Target, small ribosomal subunit protein uS10 from Katanobacteria: MAKENNNKKDNNNKLRVKLKSYDVGTIDQSTQRIVDVAIRTGAKISGPVPLPTRVEIFSYQRAANNDKRSFEQFERRTHNRIIDILDPTANTIAELSNLKLPTGVGITIKS

Starting nanobody, numbered sequentially along the chain: EVQLVESGGGVVQPGGSLRLSCVASRIKVYLIDVAWYRQTPGNQRDWLATIEILGNLKYADSVKGRFTVSRDNAKNTVYLQMNSLRPEDTALYYCRDEDHGYWGQGTLVTVSS

Folding the sequences together gives this model.
Amino acid sequence: MAKENNNKKDNNNKLRVKLKSYDVGTIDQSTQRIVDVAIRTGAKISGPVPLPTRVEIFSYQRAANNDKRSFEQFERRTHNRIIDILDPTANTIAELSNLKLPTGVGITIKS
Amino acid sequence: EVQLVESGGGVVQPGGSLRLSCVASRIKVYLIDVAWYRQTPGNQRDWLATIEILGNLKYADSVKGRFTVSRDNAKNTVYLQMNSLRPEDTALYYCRDEDHGYWGQGTLVTVSS
């Protein structure tokens, strides 16, 4: 008999959910809905954890009056969240698959 | 360690159908992305189809409309339904756990008249 104390505490029963969106209100709402599904289906949650916001800056010249020194700048912020769902059940997956997230929220799930 | 076992391969005439099974052990099929691949001698394994954790289905263009992937959580099994089979579908078919990179041993499909 091996002296190893176990593989029964293996973390194979975990899902990592990553969300991204340009809208912080939308991503936080979506995060809460996923947390609620996990808790309602008997799974446990670690997180949510915000990741660094990605900022992109765009500059372009207005074309309407051919003024080459008239520029506008816009920025786009991509917000990210990570949620770990521990001990998800088949019902957890079914409810997550039926969950409708607002347009503009990207979701990635890995085990 | 995740284990995957394919079955359901055999010999079928062109235009026929087969259903392959991929039975998982030591993990639930609803916790992994499961994909089907095939391999002919001397070639690399070609991706055919994937069923993702949330149930999204993806297919290679070469099999779209003829092959359907599905999952039965109670039997811990992923299926590949193959219809309108052609001689060029003759290959060794594998399922793969895309999250952990584990392969099954494969099941042979032969399509010949």

Every structure and binding effect described here is a computational prediction, not a measurement.

## Variant 1

Is binding gained or reduced with Y30F+L31I+G101D?

Prediction: Greatly reduced. In the starting binder, Y30 lies against target T89, A90 and I93, while L31 touches target N13, L15, P88 and I93 and makes a backbone hydrogen bond to S111. Binder G101 has no regular contact. The variant has no reliable placement, and its changes cannot be judged separately.

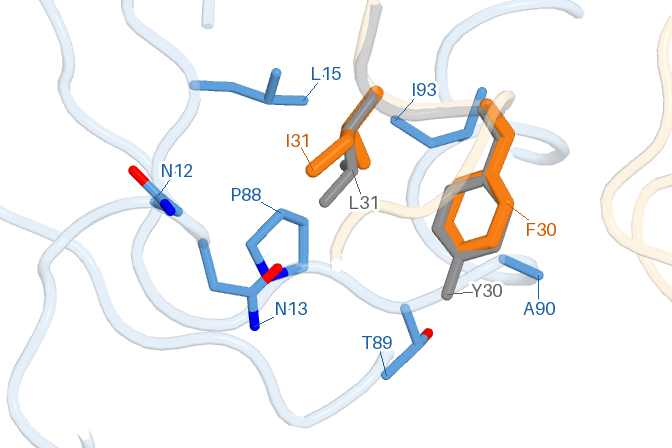
L31I+Y30F overlaid on the starting pose near target L15, P88 and A90, with old side chains gray, new ones orange and target residues blue. Throughout, dashed lines are the polar contacts of just the one model drawn; the discussion ignores those that don't recur across predictions.

## Variant 2

What's the binding verdict on I27L+L31E+D99G?

Prediction: Very unfavorable, with much weaker binding. Binder I27 only grazes target N12, but D99, in CDR3, hydrogen-bonds to the backbone of target S111. Glycine removes that side chain, and E31 brings charge to a partly nonpolar patch. Either could explain why no dependable pose emerges.

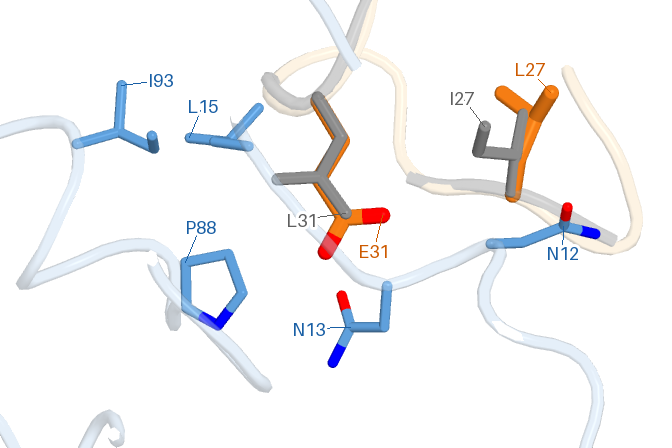
L31E+I27L overlaid on the starting pose near target N12, L15 and P88.

## Variant 3

Is Y30W+L31F+D99S an upgrade?

Prediction: No, a steep downgrade. The binder's placement becomes uncertain. Larger rings in CDR1 may crowd target P88 and I93, and serine may be too short to reach target S111.

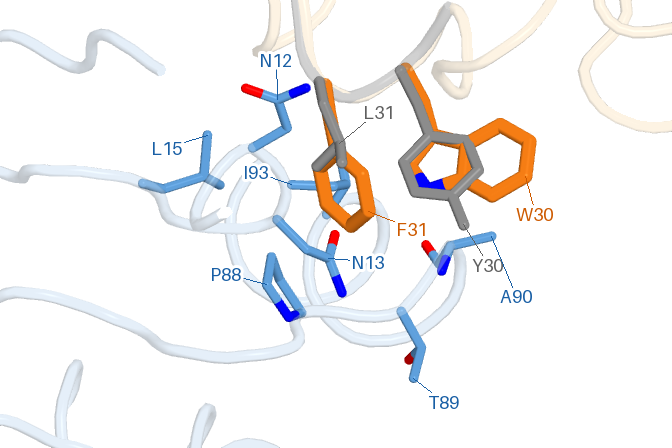
L31F+Y30W overlaid on the starting pose near target P88, A90 and I93.

## Variant 4

Is binding lower or higher after I32V+I53L+D99V?

Prediction: Far lower. Binder I32 skims target S111, and I53, in CDR2, rests against target I93, I109 and K110. Both changes are conservative, whereas valine at 99 cannot make aspartate's hydrogen bond. With no trustworthy pose, the cause stays open.

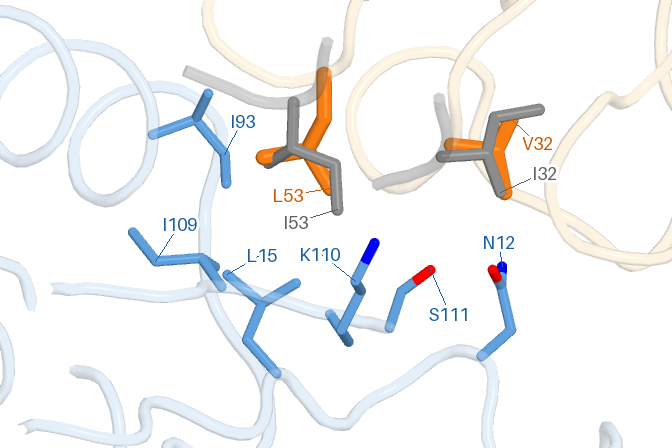
I53L+I32V near target I93, I109 and S111.

## Variant 5

Does Y30F+I53L+L54F make a better, worse or equivalent binder?

Prediction: A much worse binder. Binder L54 sits beside I53, against target L96, S97 and I109. All the new side chains are hydrophobic, yet the pose is unresolved, suggesting that shape or the tyrosine hydroxyl matters too.

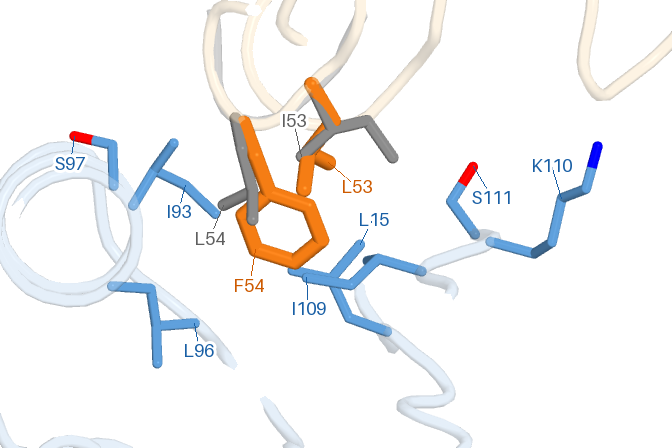
L54F+I53L overlaid on the starting pose near target I93, L96 and I109.

## Variant 6

Does the I27E+Y30N+L54S variant hold the target more tightly?

Prediction: Seemingly not; its grip loosens sharply. No convincing complex forms. Smaller polar residues at binder positions 30 and 54 would probably leave target I93, L96 and I109 poorly covered.

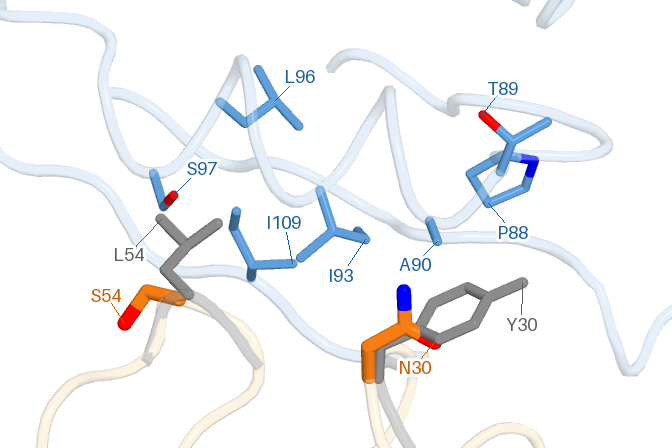
Y30N+L54S overlaid on the starting pose near target A90, I93 and L96.

## Variant 7

Is binding gained or reduced with I27R+L31M+I32F?

Prediction: Gained. Binder M31 keeps the backbone bond to target S111 and the contacts with N13, L15 and P88, and trades I93 for K14. Its flexible, unbranched chain may fit this patch better. Binder R27 brushes target N11 instead of N12, F32 still only skims S111, and D99 adds a hydrogen bond to S111. All three changes carry forward in the current lead.

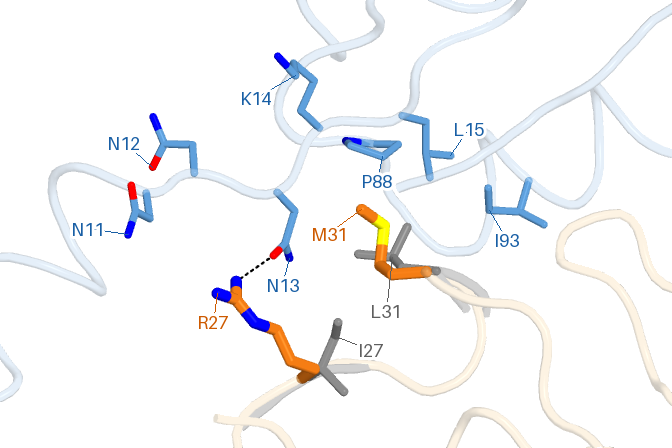
L31M+I27R near target N11, K14, L15 and P88.

## Variant 8

What's the binding verdict on H100M?

Prediction: Unfavorable, with weaker binding. Binder H100 rests against target S111, the chain's last residue, while methionine finds no lasting contact. The compact polar ring may suit this spot better. Elsewhere, binder L54 swaps its packing against target S97 for a backbone hydrogen bond.

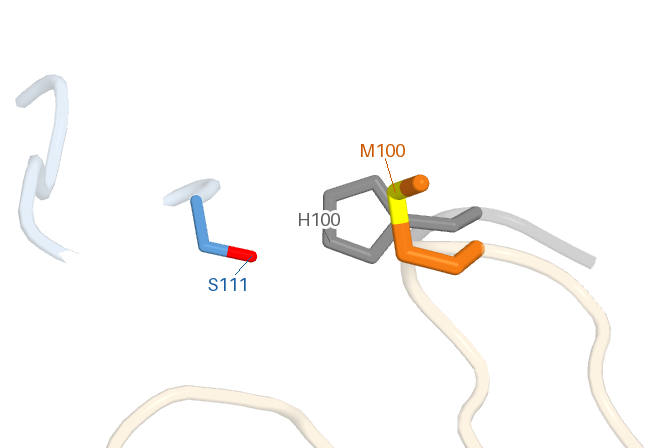
H100M beside target S111.

## Variant 9

Is R27I+Y30F+M31I an upgrade?

Prediction: No, a severe downgrade. The variant cannot be placed with confidence. Isoleucine branches close to the backbone and may fit poorly where binder M31 meets target N13, K14, L15 and P88, but the loss of Y30's hydroxyl is another candidate.

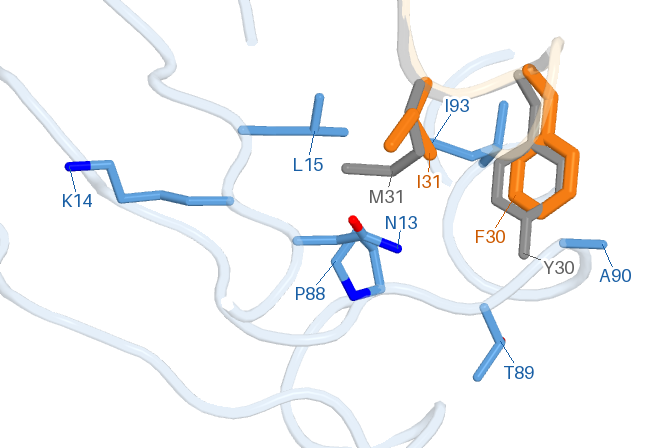
M31I+Y30F overlaid on the current lead's pose near target K14, P88 and A90.

## Variant 10

Is binding lower or higher after D33N+L54D+D99R?

Prediction: Much lower. In the current lead, D33 has no consistent contact, while D99 touches target K110 and bonds to S111. Arginine at 99 could repel that lysine, and aspartate at 54 puts charge beside target L96 and I109. The pose is too uncertain to tell which matters.

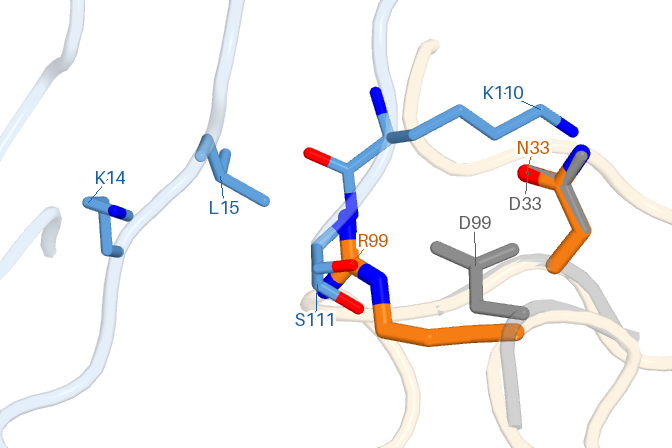
D99R+D33N overlaid on the current lead's pose near target K110 and S111.

## Variant 11

Does R27Q make a better, worse or equivalent binder?

Prediction: A better binder. Where arginine only brushes target N11, glutamine hydrogen-bonds to the backbone of target N12. A neutral amide seems well suited to this polar loop, and the gain comes even though binder I53 loses touch with target I93. R27Q joins the current lead.

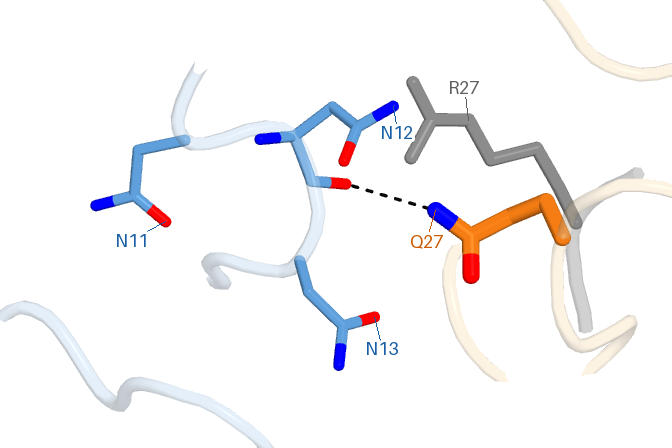
R27Q near target N11, N12 and N13.

## Variant 12

Does the Y30F variant hold the target more tightly?

Prediction: Seemingly not; its grip loosens drastically. In the current lead, Y30 both covers target T89, A90 and I93 and hydrogen-bonds to the A90 backbone. Removing only the hydroxyl leaves no credible pose, so that bond probably helps anchor the ring. The same change may have hurt variants 1, 5 and 9.

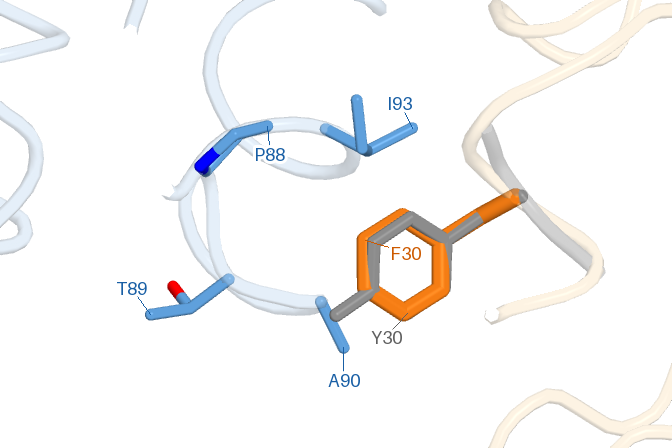
Y30F overlaid on the current lead's pose near target T89, A90 and I93.

## Variant 13

Is binding gained or reduced with M31L?

Prediction: Reduced. Leucine keeps the backbone bond to target S111 and the contacts with N13, L15 and P88, but misses K14. This isolates a preference for methionine, plausibly due to its longer reach.

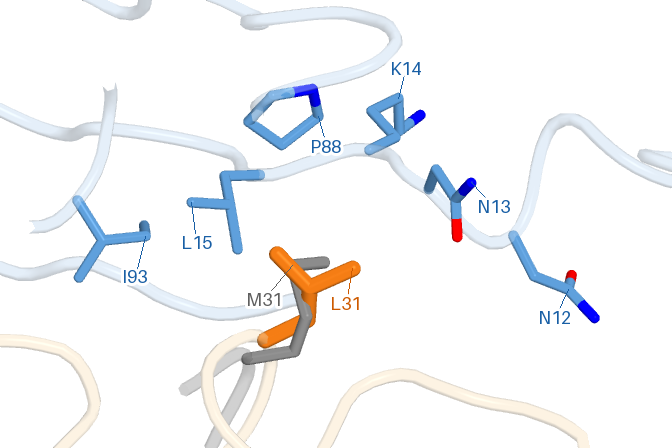
M31L near target N13, K14, L15 and P88.

## Variant 14

What's the binding verdict on Q27I+M31I+G101D?

Prediction: Strongly unfavorable, with far weaker binding. No clear pose is found. The binder gives up the amide that bonds to target N12 and the methionine that reaches K14. The effect of adding charge at position 101, which has no steady partner, is unknown.

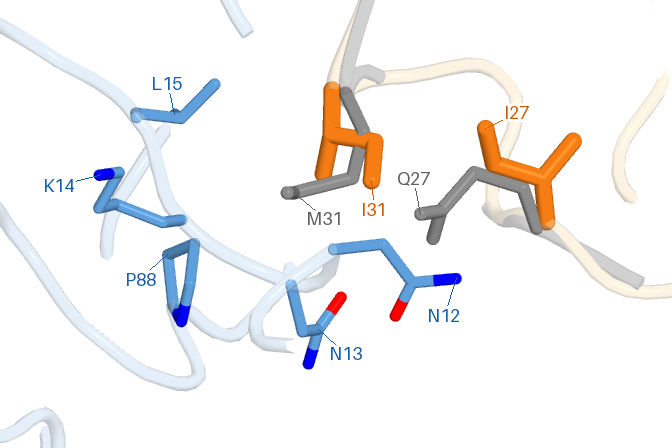
M31I+Q27I overlaid on the current lead's pose near target N12, K14 and L15.

## Variant 15

Is Q27I alone an upgrade?

Prediction: No, a downgrade. Isoleucine leans on target N12 but cannot replace glutamine's hydrogen bond. The binder also loses a salt bridge from D33 to target K110, present in the current lead, and a hydrogen bond from D99 to target S111. Position 27 may therefore influence how the wider interface sits.

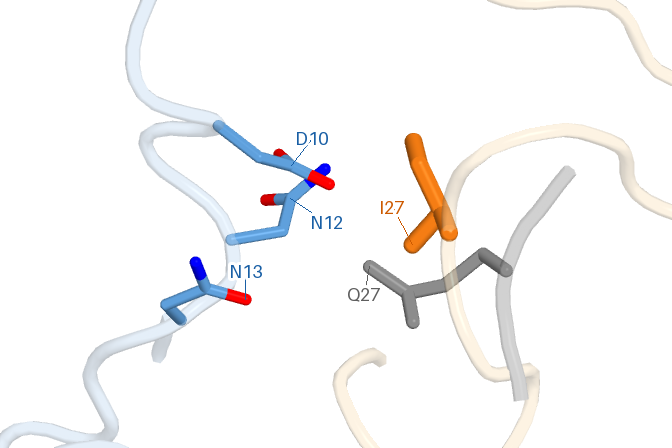
Q27I near target D10, N12 and N13.

## Variant 16

Is binding lower or higher after Q27I+M31L+L57T?

Prediction: Far lower. Binder I27 again touches target N12 without the hydrogen bond, and L31 loses both N13 and K14 while keeping L15, P88 and the backbone bond to S111. Two individually unfavorable changes may be adding up. Binder position 57 has no stable target contact with either residue, so its share is unclear.

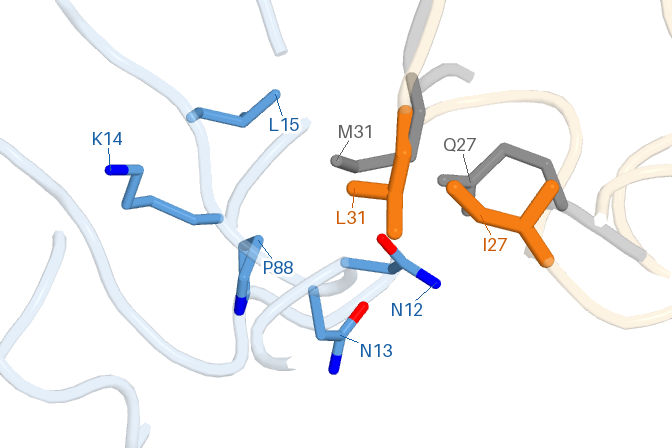
M31L+Q27I near target N12, N13, K14 and L15.

## Variant 17

Does F32Y make a better, worse or equivalent binder?

Prediction: A far worse binder. Either ring at binder position 32 makes only glancing contact with target S111, so the contacts do not explain the cost of the added hydroxyl.

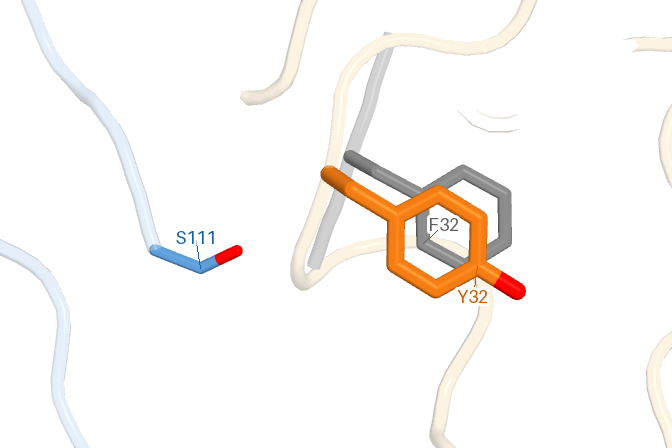
F32Y beside target S111.

## Variant 18

Does the Y30K variant hold the target more tightly?

Prediction: Seemingly not; its grip is much looser. The binder has no well-defined position. Lysine can donate hydrogen bonds, but it is charged and lacks a flat ring to lay over target T89, A90 and I93. Together with Y30F, this suggests that the site needs both ring and hydroxyl.

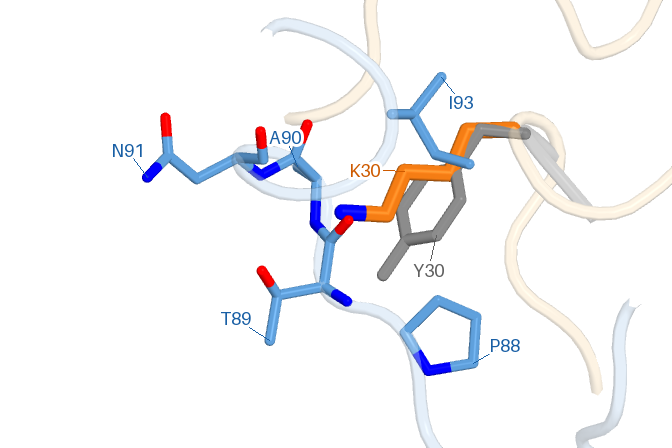
Y30K overlaid on the current lead's pose near target T89, A90 and I93.

## What the predictions favor

The best design is variant 11, which differs from the start by I27Q+L31M+I32F. It is predicted to bind better, with moderate confidence in the modelled interface.

Final sequence: EVQLVESGGGVVQPGGSLRLSCVASRQKVYMFDVAWYRQTPGNQRDWLATIEILGNLKYADSVKGRFTVSRDNAKNTVYLQMNSLRPEDTALYYCRDEDHGYWGQGTLVTVSS

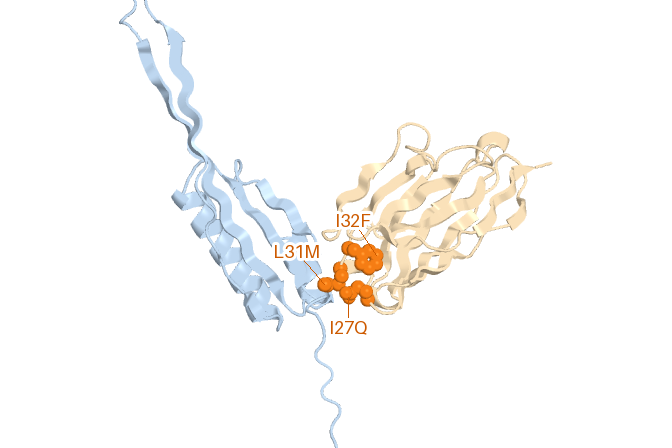
The final complex, with the target pale blue, the binder pale orange and the side chains that differ from the start as orange spheres.

The clearest predicted preferences lie in CDR1. They are tyrosine at 30 to cover target T89, A90 and I93 and bond to the A90 backbone, flexible methionine at 31 along target N13, K14, L15 and P88, and glutamine at 27 to bond to the target N12 backbone. In CDR3, histidine at 100 is favored over methionine beside target S111.

The modelled interface also rests on aliphatic binder residues, with I53 against target L15, I109 and K110, and L54 against L96, S97 and I109. Acidic binder residues meet the target's C-terminal end, where D33 pairs with K110 and D99 bonds to S111. These four positions change only in combinations, so their individual requirements are less certain.

The predictions argue against phenylalanine or lysine at binder position 30, leucine at 31, isoleucine or arginine at 27, and tyrosine at 32. Even a single hydroxyl, removed at 30 or added at 32, carries a large predicted cost.